# Fitting a minibinder helix to an acidic ferredoxin surface

The chemical problem at this site is that exposed aromatic side chains sit among acidic loops, so a binder has to cover greasy surface without stranding the carboxylates beside it. The target is a probable 3-phenylpropionate dioxygenase ferredoxin subunit, and the binder is a 94-residue miniprotein that meets it with its first helix and the following loop.

Target: MSETWTFVCADGELLPSEMKTVWDEVTATPIVVFNFDGHFYALEDRCSHEDYELSPGTFDGATGSIECVLHGARFDVRDGRALCAPAYGPVTKFPVKFQHGGVWTRDDRG

Starting binder: GYRIIDVIVPVGGRPKLKRRARRKLKFIIHQYARREPPENPLLASYKLGENEINLYEDEISGNLVVQFAIVPGSPEEERVYELIEEVERVVEAQ

Predicted starting complex, target first:
């Protein structure tokens, strides 16, 4: 199936505690990529059970959490797990790779 | 006041296409503007400086509408017109 990777940024462009959104053209999926203390993680840009984006929220680069504006739900950027309430399902995690002097991701579902 | 420009996204009656278009439009608008907290779950509202962008569904046609409320002479006015062009490309792809 899809092995098409989406370019996120050049090396050094996305700084620690920053995040950036990209669009996966193959799956029509918005993806948010985080730089957590020099490590890069990608999640679906969607707050759990709502059709509301995760990226308008607050990324806490010290703890590695992203807070959704809608209900204040917090998720671990490393794996998408919910941090505050068990009623919230996890956010989908996507792979990240470093190639050709840059950071890449893709929606690998399907 | 505002100068109002509406861009109609003709996806009424095609729910899969509408869902893809809505996600793409939100992604595109987010590159320019900051999303406001929801007051109405059927409305996605954004700010670009003094200008407003609203994404909603027309109840009669089922089409998506991207409404631009532009403050003439605002520092970000040119950026709003750039965004309008990007949104129009999504319409053309439908």
């Amino acid at each position: 199936m899809s092995e098409t990777w989406t370019f996120v940024c050049a090396d050094g462009e996305l700084l620690p505690s920053e995040m950036k959104t990209v669009w996966d053209e193959v799956t029509a999926t918005p993806i948010v990529v985080f730089n957590f203390d020099g490590h890069f993680y990608a999640l679906e840009d969607r707050c759990s059970h709502e059709d509301y984006e995760l990226s308008p929220g607050t990324f806490d680069g010290a703890t590695g959490s992203i807070e959704c504006v809608l209900h204040g739900a917090r998720f671990d950027v490393r794996d998408g797990r919910a941090l505050c309430a068990p009623a919230y399902g996890p956010v989908t995690k996507f792979p990240v790779k470093f190639q050709h002097g840059g950071v890449w991701t893709r929606d690998d579902r399907g | 006041g505002y100068r109002i420009i509406d861009v109609i996204v003709p996806v009424g009656g095609r729910p899969k296409l509408k869902r893809r278009a809505r996600r793409k439009l939100k992604f595109i608008i987010h590159q320019y503007a900051r999303r406001e907290p929801p007051e109405n779950p059927l409305l996605a509202s954004y700010k670009l400086g003094e200008n407003e962008i609203n994404l909603y569904e027309d109840e009669i046609s089922g089409n998506l509408v991207v409404q631009f409320a532009i403050v003439p002479g605002s520092p970000e006015e040119e950026r709003v017109y750039e965004l309008i062009e990007e949104v129009e490309r999504v319409v053309e792809a439908q």

All the structures here, and every gain, loss or tie, are computed estimates rather than measurements. Each mutant is compared with the parent sequence, meaning the best design up to that point. Edits always refer to the binder.

## The helix along the target's strands and acidic loops

H30Q is predicted to improve target engagement over the starting design. The binder's His30 hydrogen-bonds to target Ser55 and rests against Ser55 and Pro56. Glutamine gives up that packing, keeps the serine bond and adds one to target Asp45, so a flexible amide seems to suit this polar spot. H30Q is carried forward.

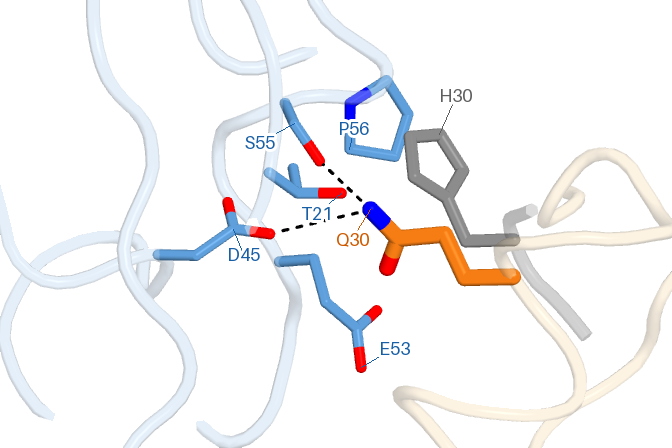
H30Q near target Asp45, Ser55 and Pro56, with the old side chain in gray, the new one in orange and target residues in blue. Only one of the repeated predictions is pictured each time, with dashes for its possible hydrogen bonds; only those that persist from model to model count as bonds in the text.

For K24R+I60E, predicted affinity holds steady. Arginine does what the binder's Lys24 does, lying against target Trp23 and forming a salt bridge with Glu25. Loop position 60 stays off the target with either residue. Elsewhere, binder Arg35 picks up target Pro56 and Gln30 loses its Asp45 bond. The parent sequence stays.

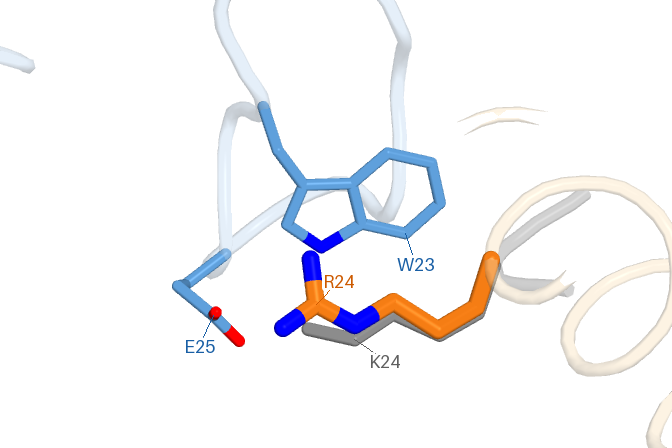
K24R beside target Trp23 and Glu25.

With R23M+K26R included, the binder is expected to outbind the parent sequence. Met23 gives up arginine's hydrogen bond to the backbone of target Ala28, but keeps Trp23 and adds Pro30, both sensible partners for a nonpolar chain. Binder Lys26 engages target Asp51 through both backbone and carboxylate, whereas Arg26 spreads its charge between Asp51 and Glu53. Either edit could be responsible, and both are kept.

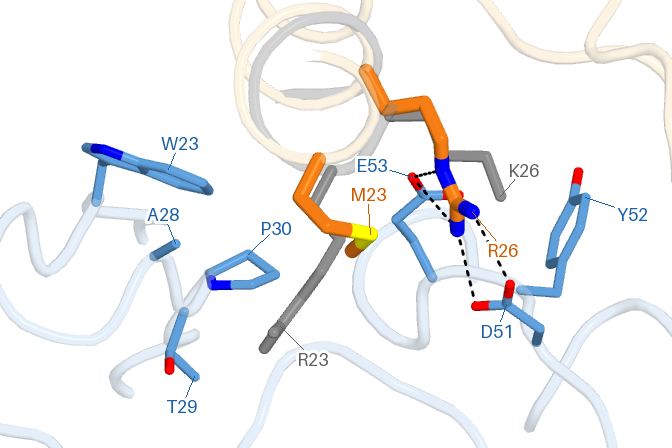
R23M+K26R among target Trp23, Ala28, Pro30, Asp51 and Glu53.

D6N+K24R reduces predicted engagement. Arg24 again preserves the contacts with target Trp23 and Glu25, and position 6, in the binder's first strand, has no lasting target contact before or after. Gln30 loses target Asp45, but that also happened in the earlier tie. The contacts don't explain this drop, and neither edit is kept.

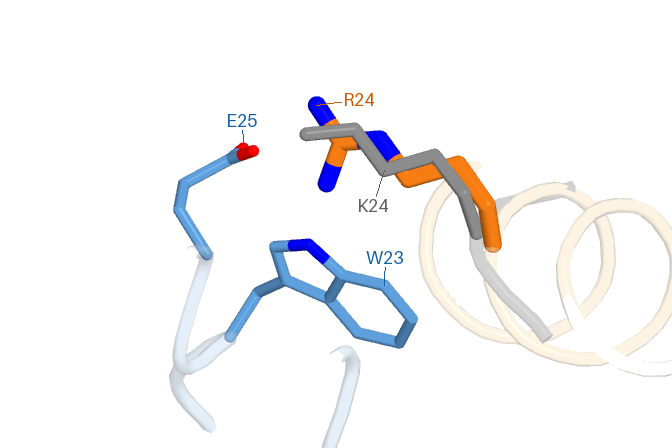
K24R with target Trp23 and Glu25.

For F27M, predicted affinity falls sharply. The binder's Phe27 lies across target Thr21, Val22 and Trp23, and with methionine there the model cannot place the binder reliably. My inference is that this strand needs a broad, rigid ring, which a thin, flexible chain cannot replace despite being hydrophobic.

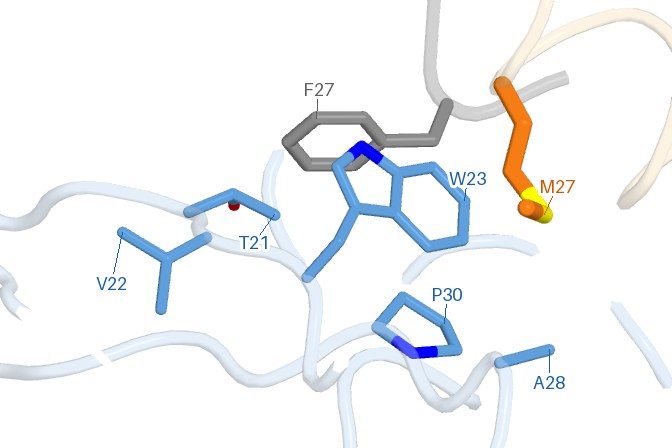
F27M at target Thr21, Val22 and Trp23.

Carrying R22E, the binder should track the parent sequence closely in predicted affinity. Its Arg22 has no regular partner, while Glu22 sits near the like charge of target Asp51. Binder Arg19 now forms a salt bridge with Asp51 but also approaches target Arg46, and Gln30 loses Asp45. Attraction and repulsion may roughly cancel. The edit is not adopted.

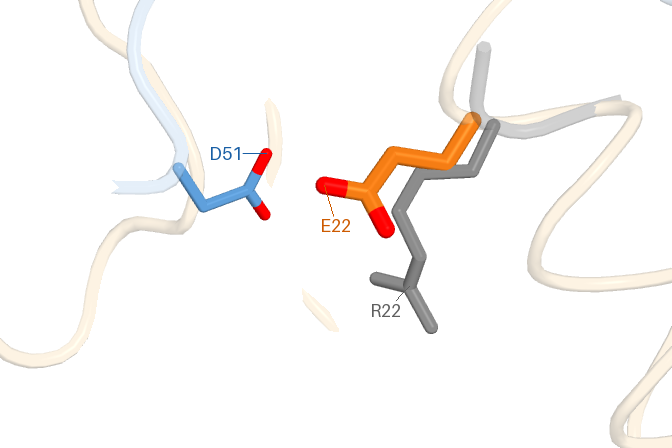
R22E near target Asp51.

The modelled effect of R20Y is weaker engagement. The binder's Arg20 touches target Ala28 and hydrogen-bonds to the backbone of Glu25 and Val26. Tyrosine retains only the Ala28 contact. Exposed loop carbonyls are good partners for a guanidinium group, and a ring apparently cannot make up for losing them.

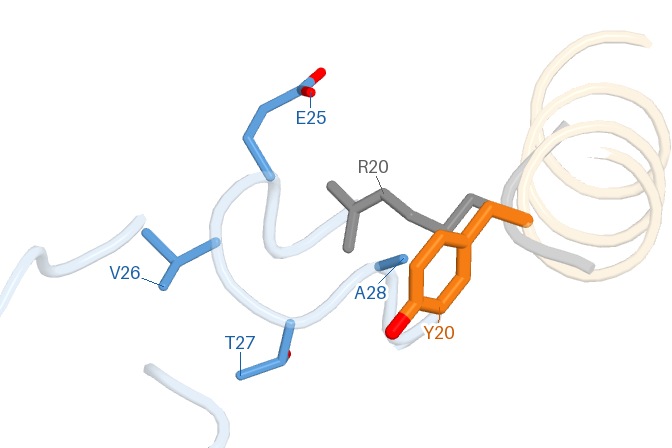
R20Y beside target Glu25, Val26 and Ala28.

## The end of the helix, its flank and the following loop

For Q31L, computed affinity declines. The binder's Gln31 hydrogen-bonds to target Thr21, whereas leucine only grazes it, and the bond from Gln30 to target Asp45 also goes. Leucine is similar in size but has no polar group to offer the threonine, which is the likely cost.

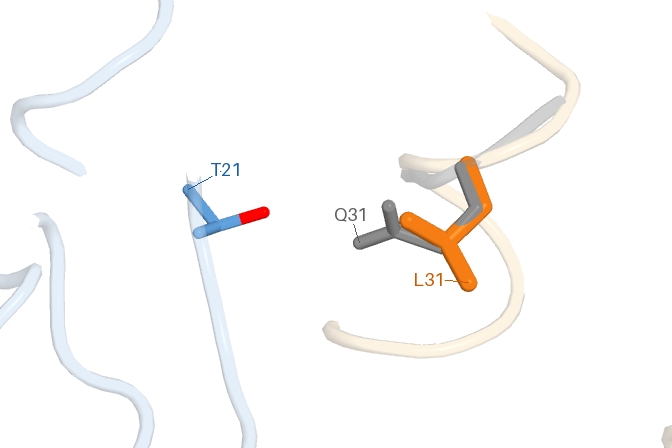
Q31L next to target Thr21.

With R22E+K24R, the binder is predicted to perform about like the parent sequence. Glu22 again neighbors target Asp51, with binder Arg19 near both Asp51 and Arg46. Arg24 keeps target Trp23 but this time loses the Glu25 salt bridge. Binder Arg35 gains Pro56, while Gln30 and Pro38 let go of target Asp45 and Leu70, respectively. These shifts bring no net benefit, so neither edit is taken up.

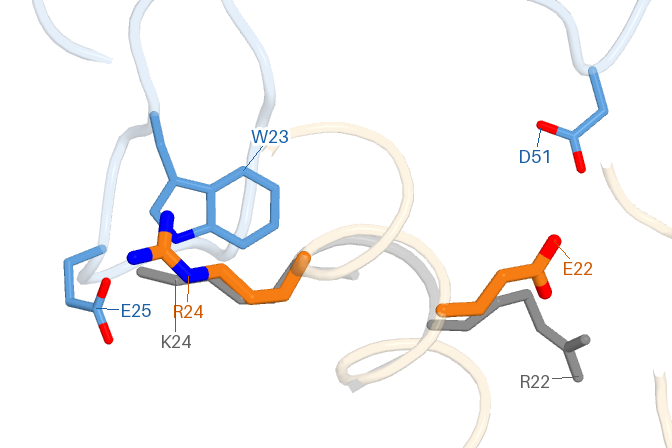
R22E+K24R with target Trp23, Glu25 and Asp51.

P38I leaves predicted engagement about level. In the binder's loop, Pro38 sits against target Tyr52 and Leu70, while isoleucine just brushes Leu70. Neighboring Pro37 gains a contact with target Val69, which may compensate, and Gln30 loses Asp45. This edge seems to tolerate some repacking, but the parent sequence is unchanged.

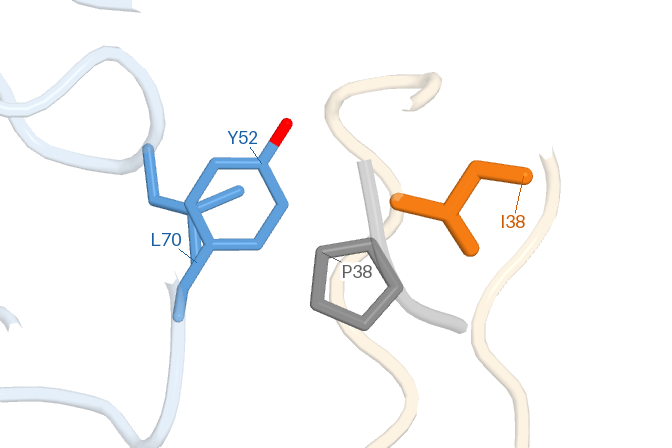
P38I near target Tyr52 and Leu70.

For Q31N+E36Y, predicted affinity drops steeply. Asparagine keeps the amide but is a carbon shorter, and it no longer hydrogen-bonds to target Thr21. Tyr36 loses the faint contact that glutamate had with target Tyr52, and binder Pro38 comes away from Tyr52 and Leu70. Both helix and loop lose contacts, so I can't pin the result on one edit.

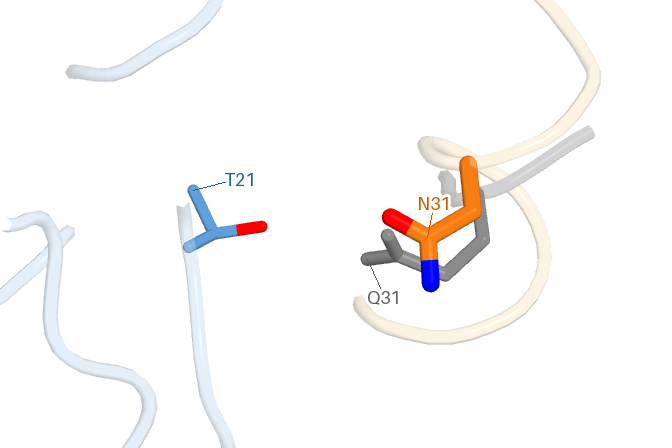
Q31N beside target Thr21.

With F27W+Q31A, the binder is expected to underperform the parent sequence. Tryptophan covers the same target residues as phenylalanine, Thr21 through Trp23, but Ala31 is out of reach of Thr21, and Gln30 loses Asp45. The missing Thr21 bond fits the leucine result, although the larger ring may have a cost of its own.

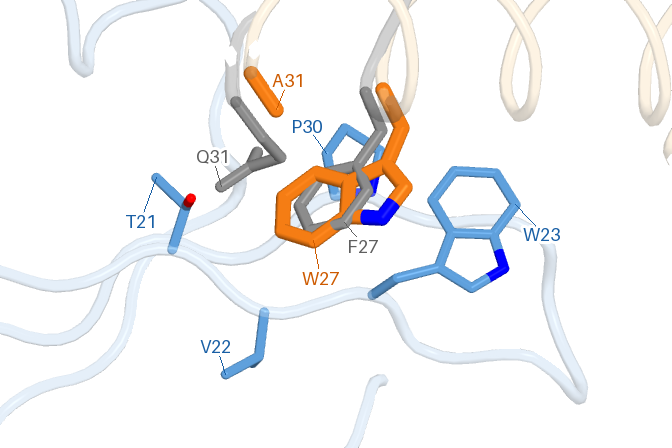
F27W+Q31A over target Thr21, Val22 and Trp23.

Q31V+P37A greatly reduces modelled engagement. Valine has no side-chain hydrogen bond to give target Thr21, and its branching is unfavorable in a helix. Ala37 loses proline's light contacts with target Tyr52 and Leu70 and may loosen the binder's loop. The shares are unclear, but every mutant that replaces Gln31 loses the Thr21 bond and fares worse.

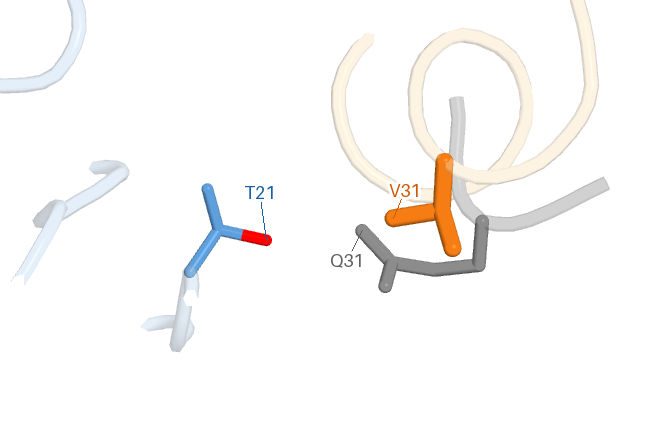
Q31V next to target Thr21.

## The acidic patch and the aromatic contacts

For R26N+P37S, expected affinity declines heavily. Asn26 still touches and hydrogen-bonds to target Glu53, but arginine's salt bridges to Asp51 and Glu53 are gone. Ser37 loses proline's glancing contacts with target Tyr52 and Leu70, and Gln30 loses Asp45. Removing a cation from an acidic patch is a plausible cause, though the loop edit could contribute.

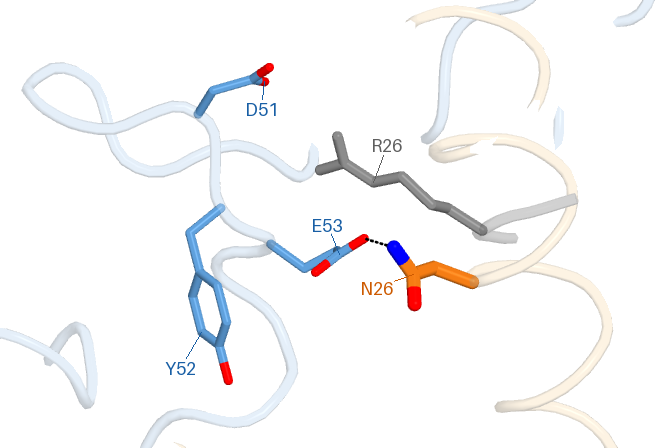
R26N among target Asp51, Tyr52 and Glu53.

With R3E+R22E, the binder is predicted to outbind the parent sequence. Glu22 repeats its earlier pattern: it sits near target Asp51, binder Arg19 pairs with Asp51 while close to Arg46, and Gln30 loses Asp45. Since R22E alone was a tie on this same parent, R3E seems to make the difference, by itself or in combination. Position 3 is in the binder's first strand and has no persistent target contact, so the interface doesn't show why. Both edits are carried forward.

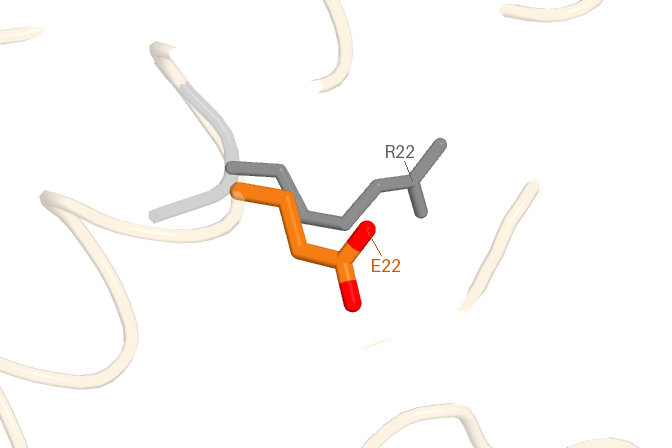
R22E, with no target residue close enough to be drawn.

M23F+R35K cuts predicted engagement severely. Phe23 keeps target Trp23 but leaves Pro30 for Arg46 and Asp51, and binder Glu22 is no longer close to Asp51. Lys35 preserves arginine's contact with target Tyr52 and its Glu53 salt bridge, adding packing against Glu53 and Pro56. A ring pushed among charged residues may fit poorly, but lysine cannot be cleared. The extra contacts don't rescue this mutant.

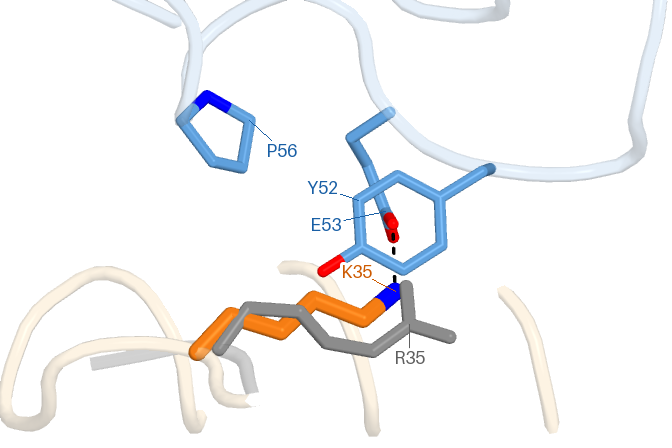
R35K beside target Tyr52, Glu53 and Pro56.

For K24L+R26H, computed affinity falls a long way. In the parent sequence, Lys24 lies on target Trp23 and pairs with Glu25, while Arg26 pairs with Asp51 and Glu53. The mutant has no trustworthy bound structure to inspect. Leucine is uncharged and histidine is mostly neutral, so the helix probably loses its charge pairing on both sides.

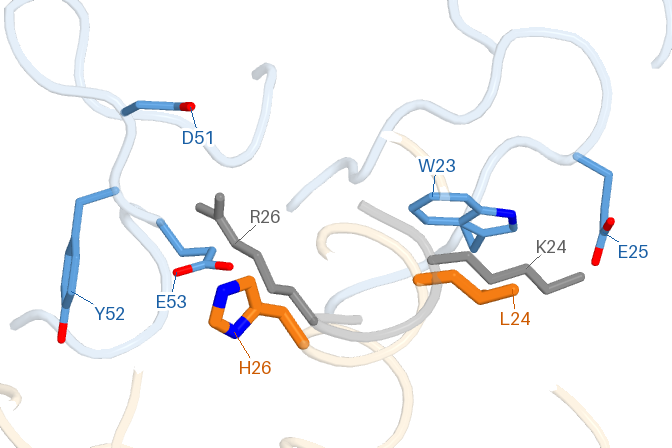
K24L+R26H with target Trp23, Glu25, Asp51 and Glu53.

With F27W+P37A, the binder is expected to bind less well than the parent sequence. Trp27 stays against target Val22 and Trp23 and trades packing for a hydrogen bond at Thr21. Ala37 skims target Tyr52 much as proline does. Gln31 is retained here, so tryptophan may itself be a poorer fit, but neither edit is tested alone.

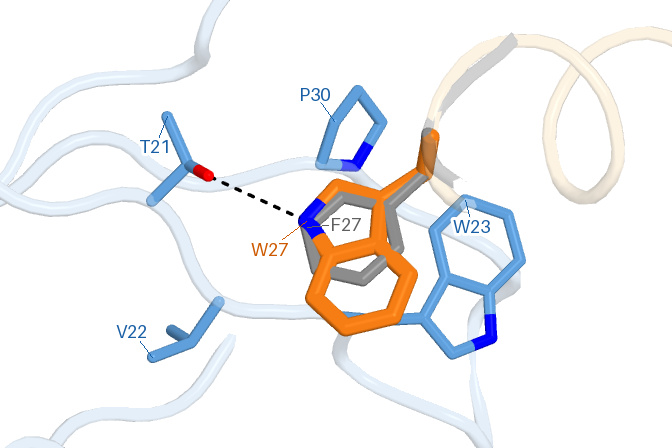
F27W over target Thr21, Val22 and Trp23.

F27I+R35K strongly reduces predicted engagement. The parent's Phe27 covers target Thr21 through Trp23 and its Arg35 engages Tyr52 and Glu53, but the mutant cannot be docked with any certainty. This echoes F27M and suggests that position 27 needs an aromatic ring. R35K was also in an earlier large loss, however, so it may share the blame.

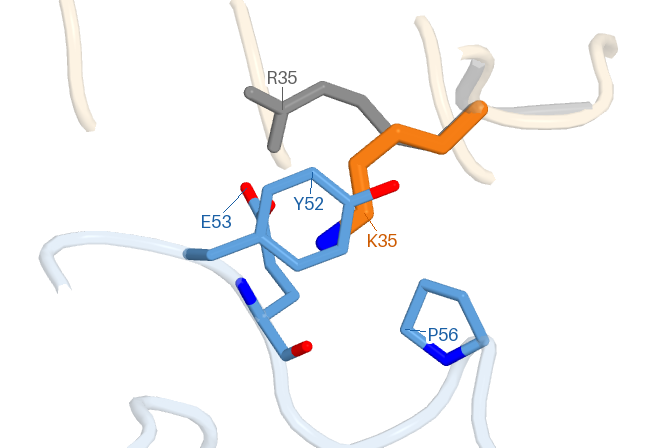
R35K near target Tyr52, Glu53 and Pro56, with the mutant overlaid on the parent's pose.

## The complex as a whole

The best design overall is R3E+R22E+R23M+K26R+H30Q. It is predicted to bind far better than the starting design, and its interface is modelled with confidence.

Final binder: GYEIIDVIVPVGGRPKLKRRAEMKLRFIIQQYARREPPENPLLASYKLGENEINLYEDEISGNLVVQFAIVPGSPEEERVYELIEEVERVVEAQ

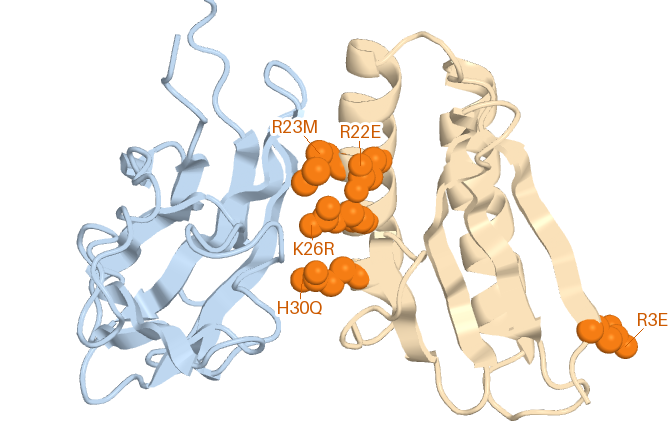
The final complex, with the target in pale blue, the binder in pale orange and side chains that differ from the start as orange spheres.

## What this target wants

The predictions favor a nonpolar center with long, positively charged side chains around it. In the center, keep the binder's Phe27 over target Thr21, Val22 and Trp23, with Met23 against Trp23 and Pro30. Around it, they favor Arg20 for the backbone near target Glu25, lysine or possibly arginine at 24 for Trp23 and Glu25, Arg26 for Asp51 and Glu53, and Arg35 for Tyr52 and Glu53.

Glutamine is favored at both 30 and 31, reaching target Ser55 and Thr21, respectively. The extra bond from Gln30 to Asp45 looks dispensable, since the best design lacks it. More positive charge is not automatically better either, as that design carries Glu3 and Glu22.

The predictions argue against a nonaromatic residue at 27, tyrosine at 20, and shortening Gln31 or making it nonpolar. On weaker evidence from paired edits, they also discourage removing the charge at 24 or 26, replacing Pro37, and introducing Asn6, Phe23, Trp27, Lys35 or Tyr36.